The starting design was a 64-residue, three-helix minibinder modelled against the ribosomal silencing factor RsfS of Spirochaetes bacterium RBG_16_67_19.

Target sequence: MEDTARTDALAVARLLEEHRGEDVVVLDVGEAAGWTDYFVIATLASSVRRRGVLRAVGAYLEARDIPRLNPHRLQPEGEGWILLDCGRMVIHLMDPEARAFYELEKLWFRSQALYSSNSSRSSSSSSS

Starting design: MLSEKELVVLFLAAIAEVYVDNPGEIRKKFEKIIETLDDEEAIKKAIEIVKEAREESKKKLEAQ

Predicted starting complex, target first:
């Protein structure tokens, strides 16, 4: 029996990839973070696209009865980044500058990467 | 140039902002952490502040 939060994180990752998310990653951060179990991260260059993707994510969360724990503020001030706390997972929709600056995969290197956006073409390839 | 651990603390500061009404106040806490604690203690304290802010936000959502 699989953990439902893990299944939901992977489903959201595929959703983000379908909506033109780049460098989509799911990290198991439970040991390192302590307040959540998974980060689901995607790069989206346009703020309009990041907000548009929220409709698809929101529909998924609603269908799964998953709460939103930060309904009043979705963006850190001055950042090109939308953060959605879904309890056992946190979704990060970042512009390329924020994604490169924080380098989340590298900084949380002790976390297990459960998903990479290149899975549809190659599991370890750097092509496109 | 920021160290990797300073980047982690700044990332956690950005997360904490989504749970609070006054981002300026929470930023000052994280700046103080970077200035006064070594990297391992700073990350641990930063995580505690995120957890506290998150829990207070949850209580407000339930109370309102």
């Amino acid at each position: 029996m699989e953990d439902t939060a893990r299944t939901d994180a992977l489903a959201v990752a595929r959703l983000l990839e379908e909506h033109r998310g780049e460098d989509v990653v799911v990290l198991d951060v439970g040991e390192a973070a302590g307040w959540t179990d998974y980060f689901v991260i995607a790069t989206l260059a346009s703020s309009v696209r990041r907000r548009g993707v929220l409709r698809a994510v929101g529909a998924y969360l609603e269908a799964r009865d998953i709460p939103r724990l930060n309904p009043h503020r979705l963006q850190p001030e001055g950042e090109g980044w939308i953060l959605l706390d879904c309890g056992r997972m946190v979704i990060h929709l970042m512009d390329p500058e924020a994604r490169a600056f924080y380098e989340l995969e590298k900084l949380w290197f002790r976390s297990q990467a459960l998903y990479s956006s290149n899975s549809s073409r190659s599991s370890s390839s750097s092509s496109s | 140039m920021l160290s990797e651990k300073e980047l982690v603390v700044l990332f956690l500061a950005a997360i904490a902002e989504v749970y609070v009404d006054n981002p300026g106040e929470i930023r000052k806490k994280f700046e103080k952490i970077i200035e006064t604690l070594d990297d391992e203690e700073a990350i641990k304290k930063a995580i505690e502040i995120v957890k506290e802010a998150r829990e207070e936000s949850k209580k407000k959502l339930e109370a309102q």

Binder helix 1 lay across a largely hydrophobic target surface that included W81, L83, Y102 and L107. Helix 2 touched target R73 and E77, while helix 3 ran past target W35, D85 and L69. Nothing was measured in a laboratory, and every structure and effect was computed. Each variant was made from, and compared with, the best design up to that point, called the reference. All mutations were in the binder.

## Variant 1

Introducing A to G at position 14 improved the predicted grip on the target. The alanine, in helix 1, had packed against target P76 and W81, which glycine only grazed. Removing the methyl group may have let the helix settle more comfortably, although no new contact explained the gain. This variant became the reference.

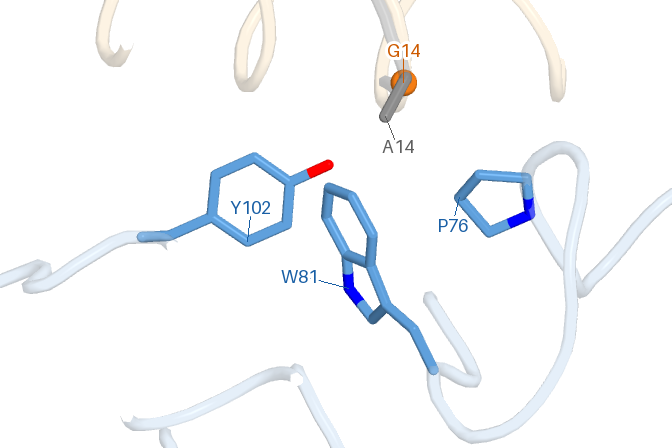
A to G at binder position 14 near target P76, W81 and Y102, with the old side chain in gray, the new in orange and target residues in blue. These views use one predicted model apiece and draw its polar contacts as dashes; only those that persist from model to model count as bonds in the text.

## Variant 2

With Y to K at position 19 and R to S at position 54, predicted affinity fell sharply. In helix 1, K19 replaced the tyrosine's hydrogen bond to target D85 with a salt bridge, but lost its packing there and on target N70. In helix 3, serine was too short to keep the arginine's salt bridge to D85 or its hydrogen bonds to the target backbone at W35 and G87. Both mutations were discarded.

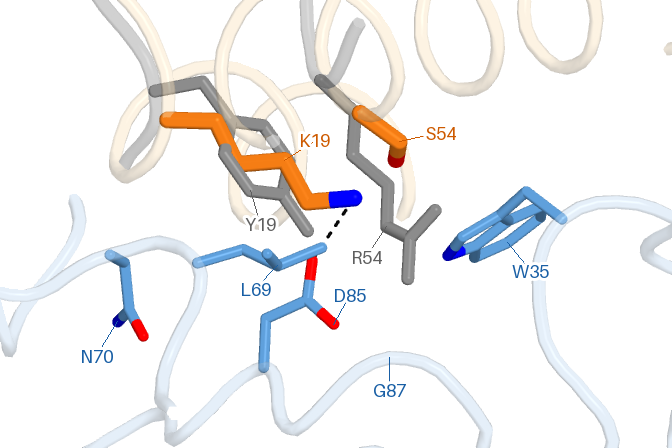
Y to K at position 19 and R to S at position 54, with target W35, N70, D85 and G87.

## Variant 3

When R to L at position 54 was made alone, binding was expected to be poorer. Leucine packed against target W35 and L69 but could form neither the salt bridge nor the hydrogen bonds. Hydrophobic contact apparently could not replace this polar network, and R54 was retained.

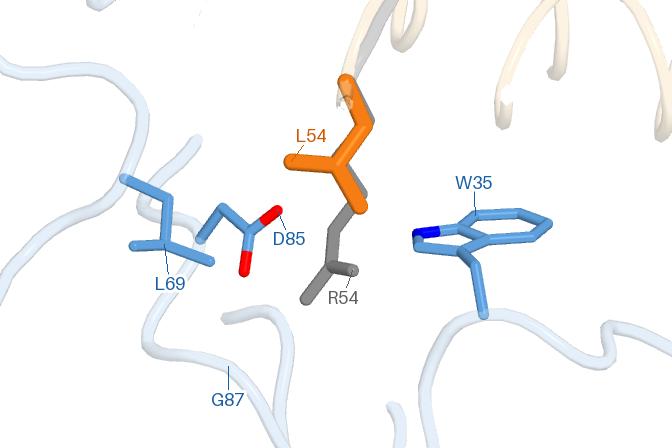
R to L at position 54, with target W35, L69, D85 and G87.

## Variant 4

Adding V to T at position 8 and S to K at position 57 tightened the modelled hold on the target. T8, in helix 1, gave up most of the valine's contact with target L107. In helix 3, the longer K57 exchanged a hydrogen bond to the backbone of target L69 for one to target H72, and binder I47 gained packing on target W35. The mutations, whose effects were not separated, both entered the reference.

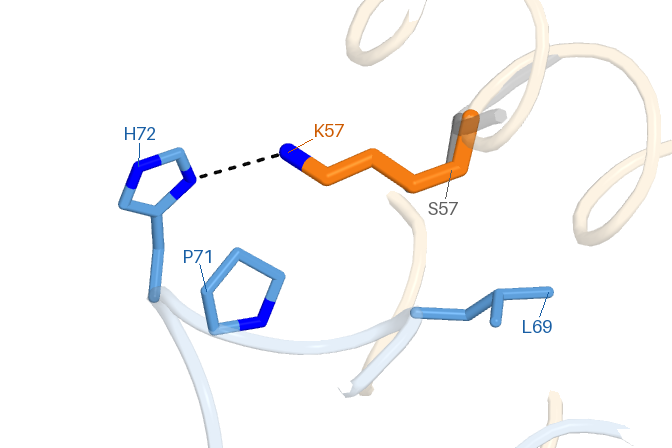
S to K at position 57, with target L69, P71 and H72.

## Variant 5

For L to M at position 10, computed affinity was essentially flat. The leucine, in helix 1, had only brushed target Y102, whereas methionine packed on target F101. Binder E4 meanwhile lost a salt bridge to target K106, possibly offsetting that contact. The reference was unchanged.

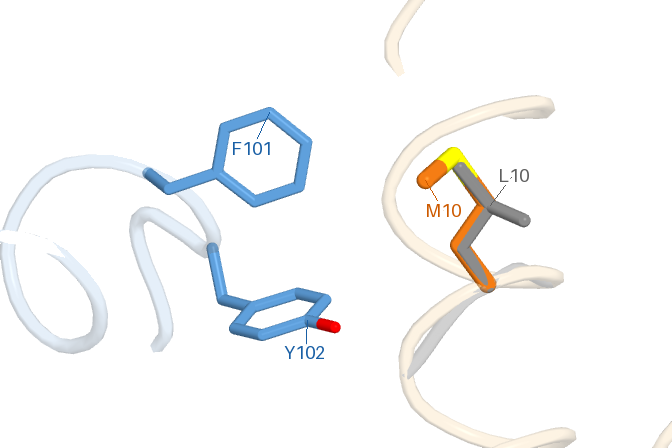
L to M at position 10, with target F101 and Y102.

## Variant 6

If L to M at position 2, L to I at position 7 and L to M at position 10 were combined, binding was predicted to be better. M2, in the N-terminal loop, still rested on target F101, and M10, like the leucine, scarcely reached target Y102. The clearest change was in helix 1, where the branched I7 packed on target Y102 and L107 instead of F101. This may have seated the helix better, though no mutation could be credited alone. All three were carried forward.

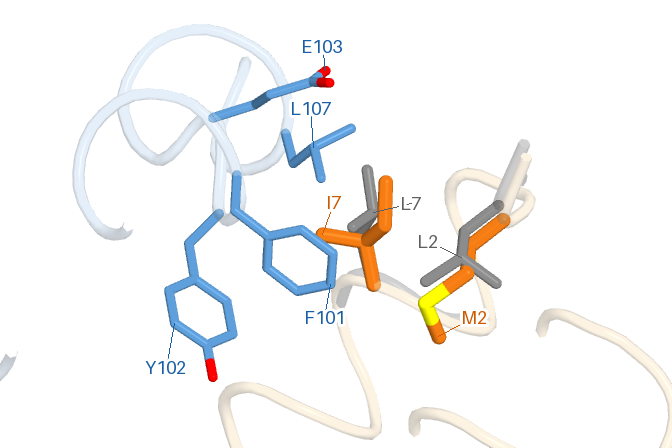
L to I at position 7 and L to M at position 2, with target F101, Y102 and L107.

## Variant 7

Placing M to R at position 2 and F to G at position 11 on the reference greatly loosened its predicted grip. R2 still packed on target F101. The F11 ring, however, had filled a pocket formed by target F39, W81, H92, Y102, L104 and W108, which glycine left vacant. That cavity was the likelier cause, and neither mutation was kept.

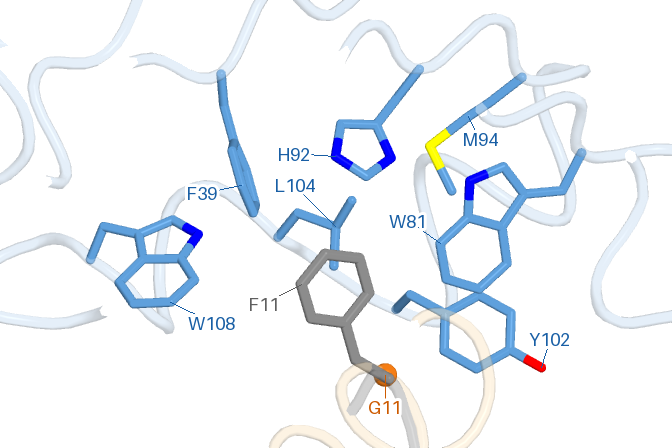
F to G at position 11, with target F39, W81, H92, Y102, L104 and W108.

## Variant 8

With S to T at position 3, predicted affinity stayed level. Neither side chain at this loop position made lasting contact with the target, and the serine remained.

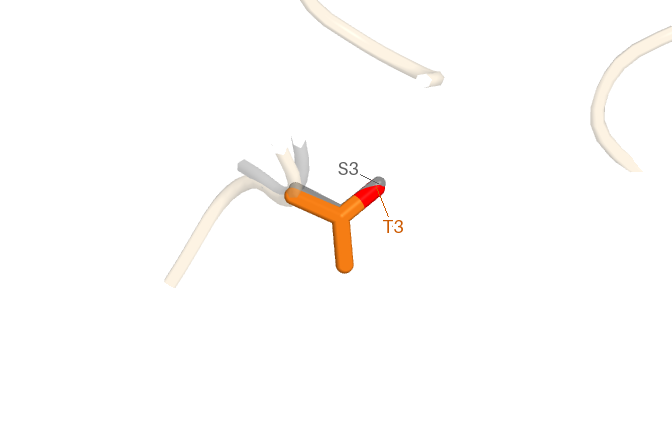
S to T at position 3, with no target residue near enough to be drawn.

## Variant 9

When E to K at position 4, I to R at position 7 and G to A at position 14 were made together in helix 1, weaker binding was expected. K4 traded the salt bridge with target K106 for a backbone hydrogen bond, bringing like charges together. R7 paired with target E103 and contacted F101, but abandoned Y102 and L107. A14 again packed on target P76 and W81, while binder I15 lost its contact with W81. Any of these could have contributed, and the set was dropped.

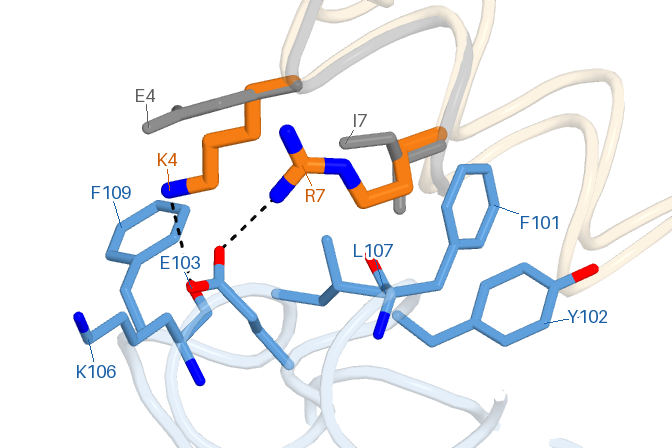
I to R at position 7 and E to K at position 4, with target F101, Y102, E103, K106 and L107.

## Variant 10

Introducing M to G at position 1 and E to K at position 31 left the modelled grip about the same. Neither the N-terminal residue nor the helix 2 site engaged the target before or after, which probably explained why even a charge reversal was tolerated. Neither mutation was adopted.

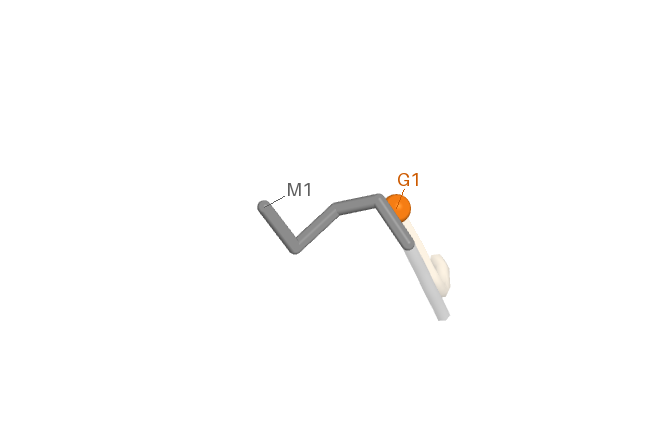
M to G at position 1, with no target residue within drawing range.

## Variant 11

For M to G at position 1 with I to L at position 49, computed affinity hardly moved. Position 49 lay in helix 3 but, like position 1, had no persistent target contact with either side chain. The reference stood.

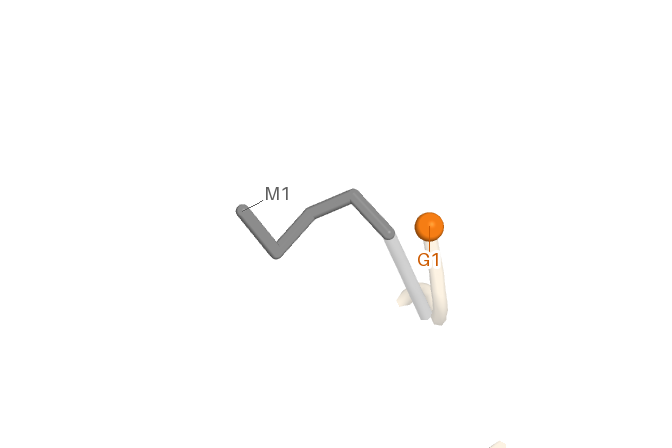
M to G at position 1, shown without target residues because none lay close enough.

## Variant 12

If L to W at position 12 was made, binding was predicted to be poorer. The leucine, in helix 1, had packed on target W35 and W108. Tryptophan kept W35 and reached target A33 and F39 but lost W108, and binder E4 and I7 came away from target L107. The bulky ring may have displaced the start of the helix, and L12 was retained.

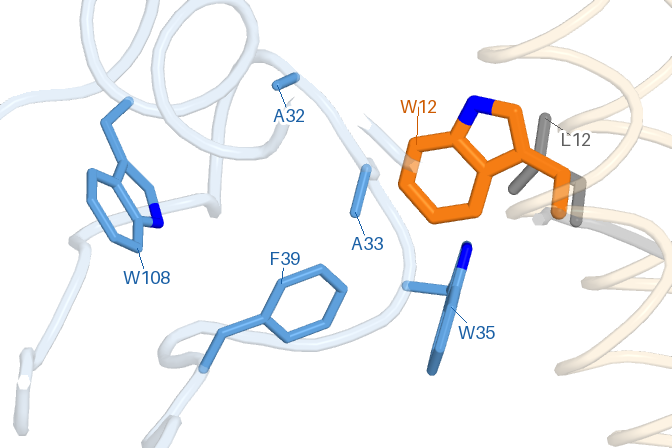
L to W at position 12, with target A33, W35, F39 and W108.

## Variant 13

Applying I to L at position 7 and K to S at position 57 weakened the predicted hold. Both restored starting residues. L7 returned to target F101 from Y102 and L107, and S57 lost the hydrogen bond to target H72. The result suggested that at least one of I7 and K57 was useful, and both stayed.

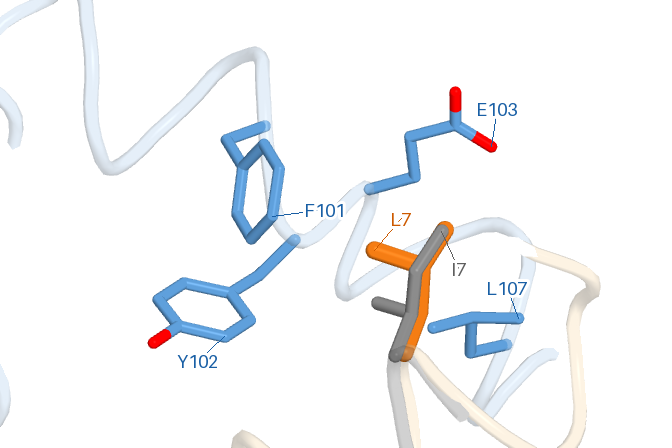
I to L at position 7, with target F101, Y102 and L107.

## Variant 14

With V to A at position 18, K to L at position 57 and L to V at position 61, modelled affinity went down. V18, in helix 1, had nestled among target N70, R73, P76 and L83, of which alanine reached only L83. L57 packed on target L69 and N70 but could not hydrogen-bond to H72. The shorter V61, in helix 3, lost target P71 and most contact with L69. Together these changes probably loosened the fit along this target loop, and none was kept.

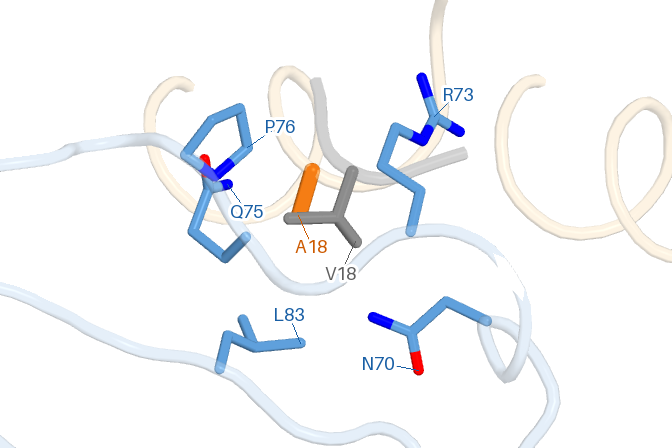
V to A at position 18, with target N70, R73, P76 and L83.

## Variant 15

When E to D at position 17, P to E at position 23 and R to H at position 27 were combined, binding was expected to be far poorer. D17, in helix 1, kept the backbone hydrogen bond to target R73. In helix 2, E23 replaced proline's packing on R73 with a salt bridge, and H27 lost the arginine's slight contact with target E77. These local changes did not readily explain so large a drop, but binder V18, K57 and L61 also lost contacts, suggesting a wider shift. The variant was set aside.

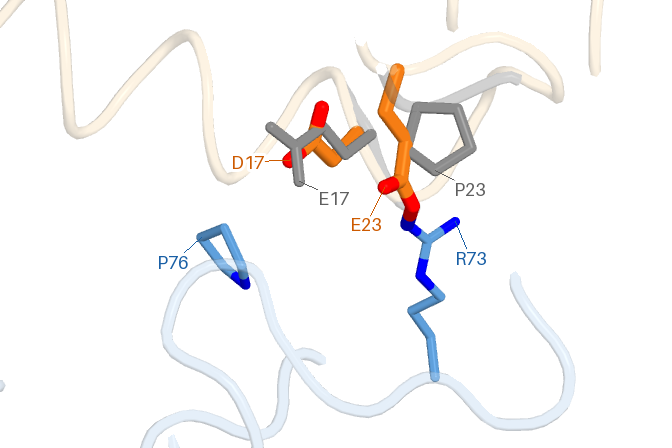
E to D at position 17 and P to E at position 23, with target R73 and P76.

## Variant 16

Adding I to A at position 47 and R to I at position 54 markedly loosened the predicted grip. A47 gave up nearly all packing on target W35. I54 still lay against W35 but lacked the arginine's polar bonds, as had serine and leucine. Further along helix 3, K57 and L61 lost target H72 and P71, respectively. Both mutations were discarded.

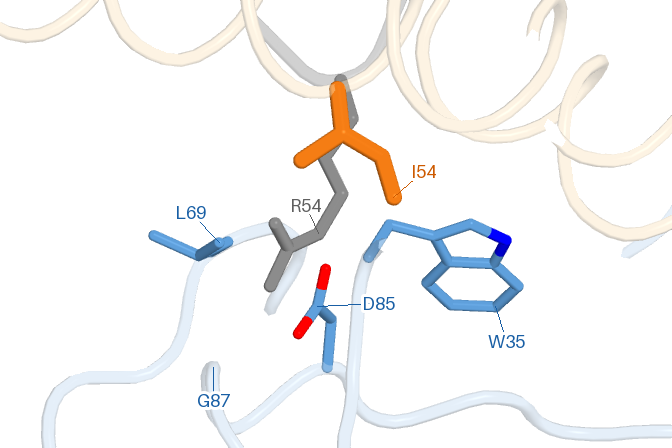
R to I at position 54, with target W35, L69, D85 and G87.

## Final design and target preferences

Variant 6 was the best overall, with a confidently modelled interface and far better predicted binding than the start. It carried L to M at positions 2 and 10, L to I at 7, V to T at 8, A to G at 14 and S to K at 57.

Final design: MMSEKEITVMFLAGIAEVYVDNPGEIRKKFEKIIETLDDEEAIKKAIEIVKEAREEKKKKLEAQ

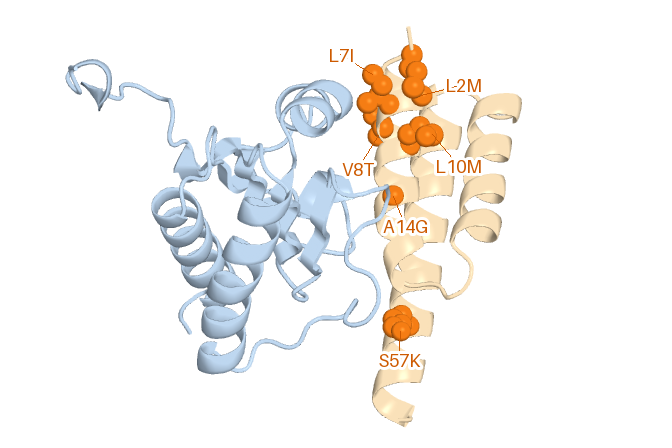
The final complex, with the target in pale blue, the binder in pale orange and side chains differing from the start as orange spheres.

On binder helix 1, the predictions favored a large aromatic residue at position 11, filling the pocket around target W81 and Y102, and glycine at 14. Medium hydrophobic side chains suited positions 7, 12, 15 and 18, and Y19 provided both packing and a hydrogen bond to target D85. On helix 3, they favored arginine at 54, linking target D85 to the backbone of W35 and G87. The best design also had hydrophobic packing from I47 on target W35 and from L61 on target L69 and P71, with K57 reaching target H72.

The clearest changes to avoid, on these predictions, were replacing R54 and enlarging L12 to tryptophan. Emptying the F11 pocket and trading packing for a salt bridge at positions 7, 19 or 23 also looked unfavorable, although these were tested only alongside other mutations.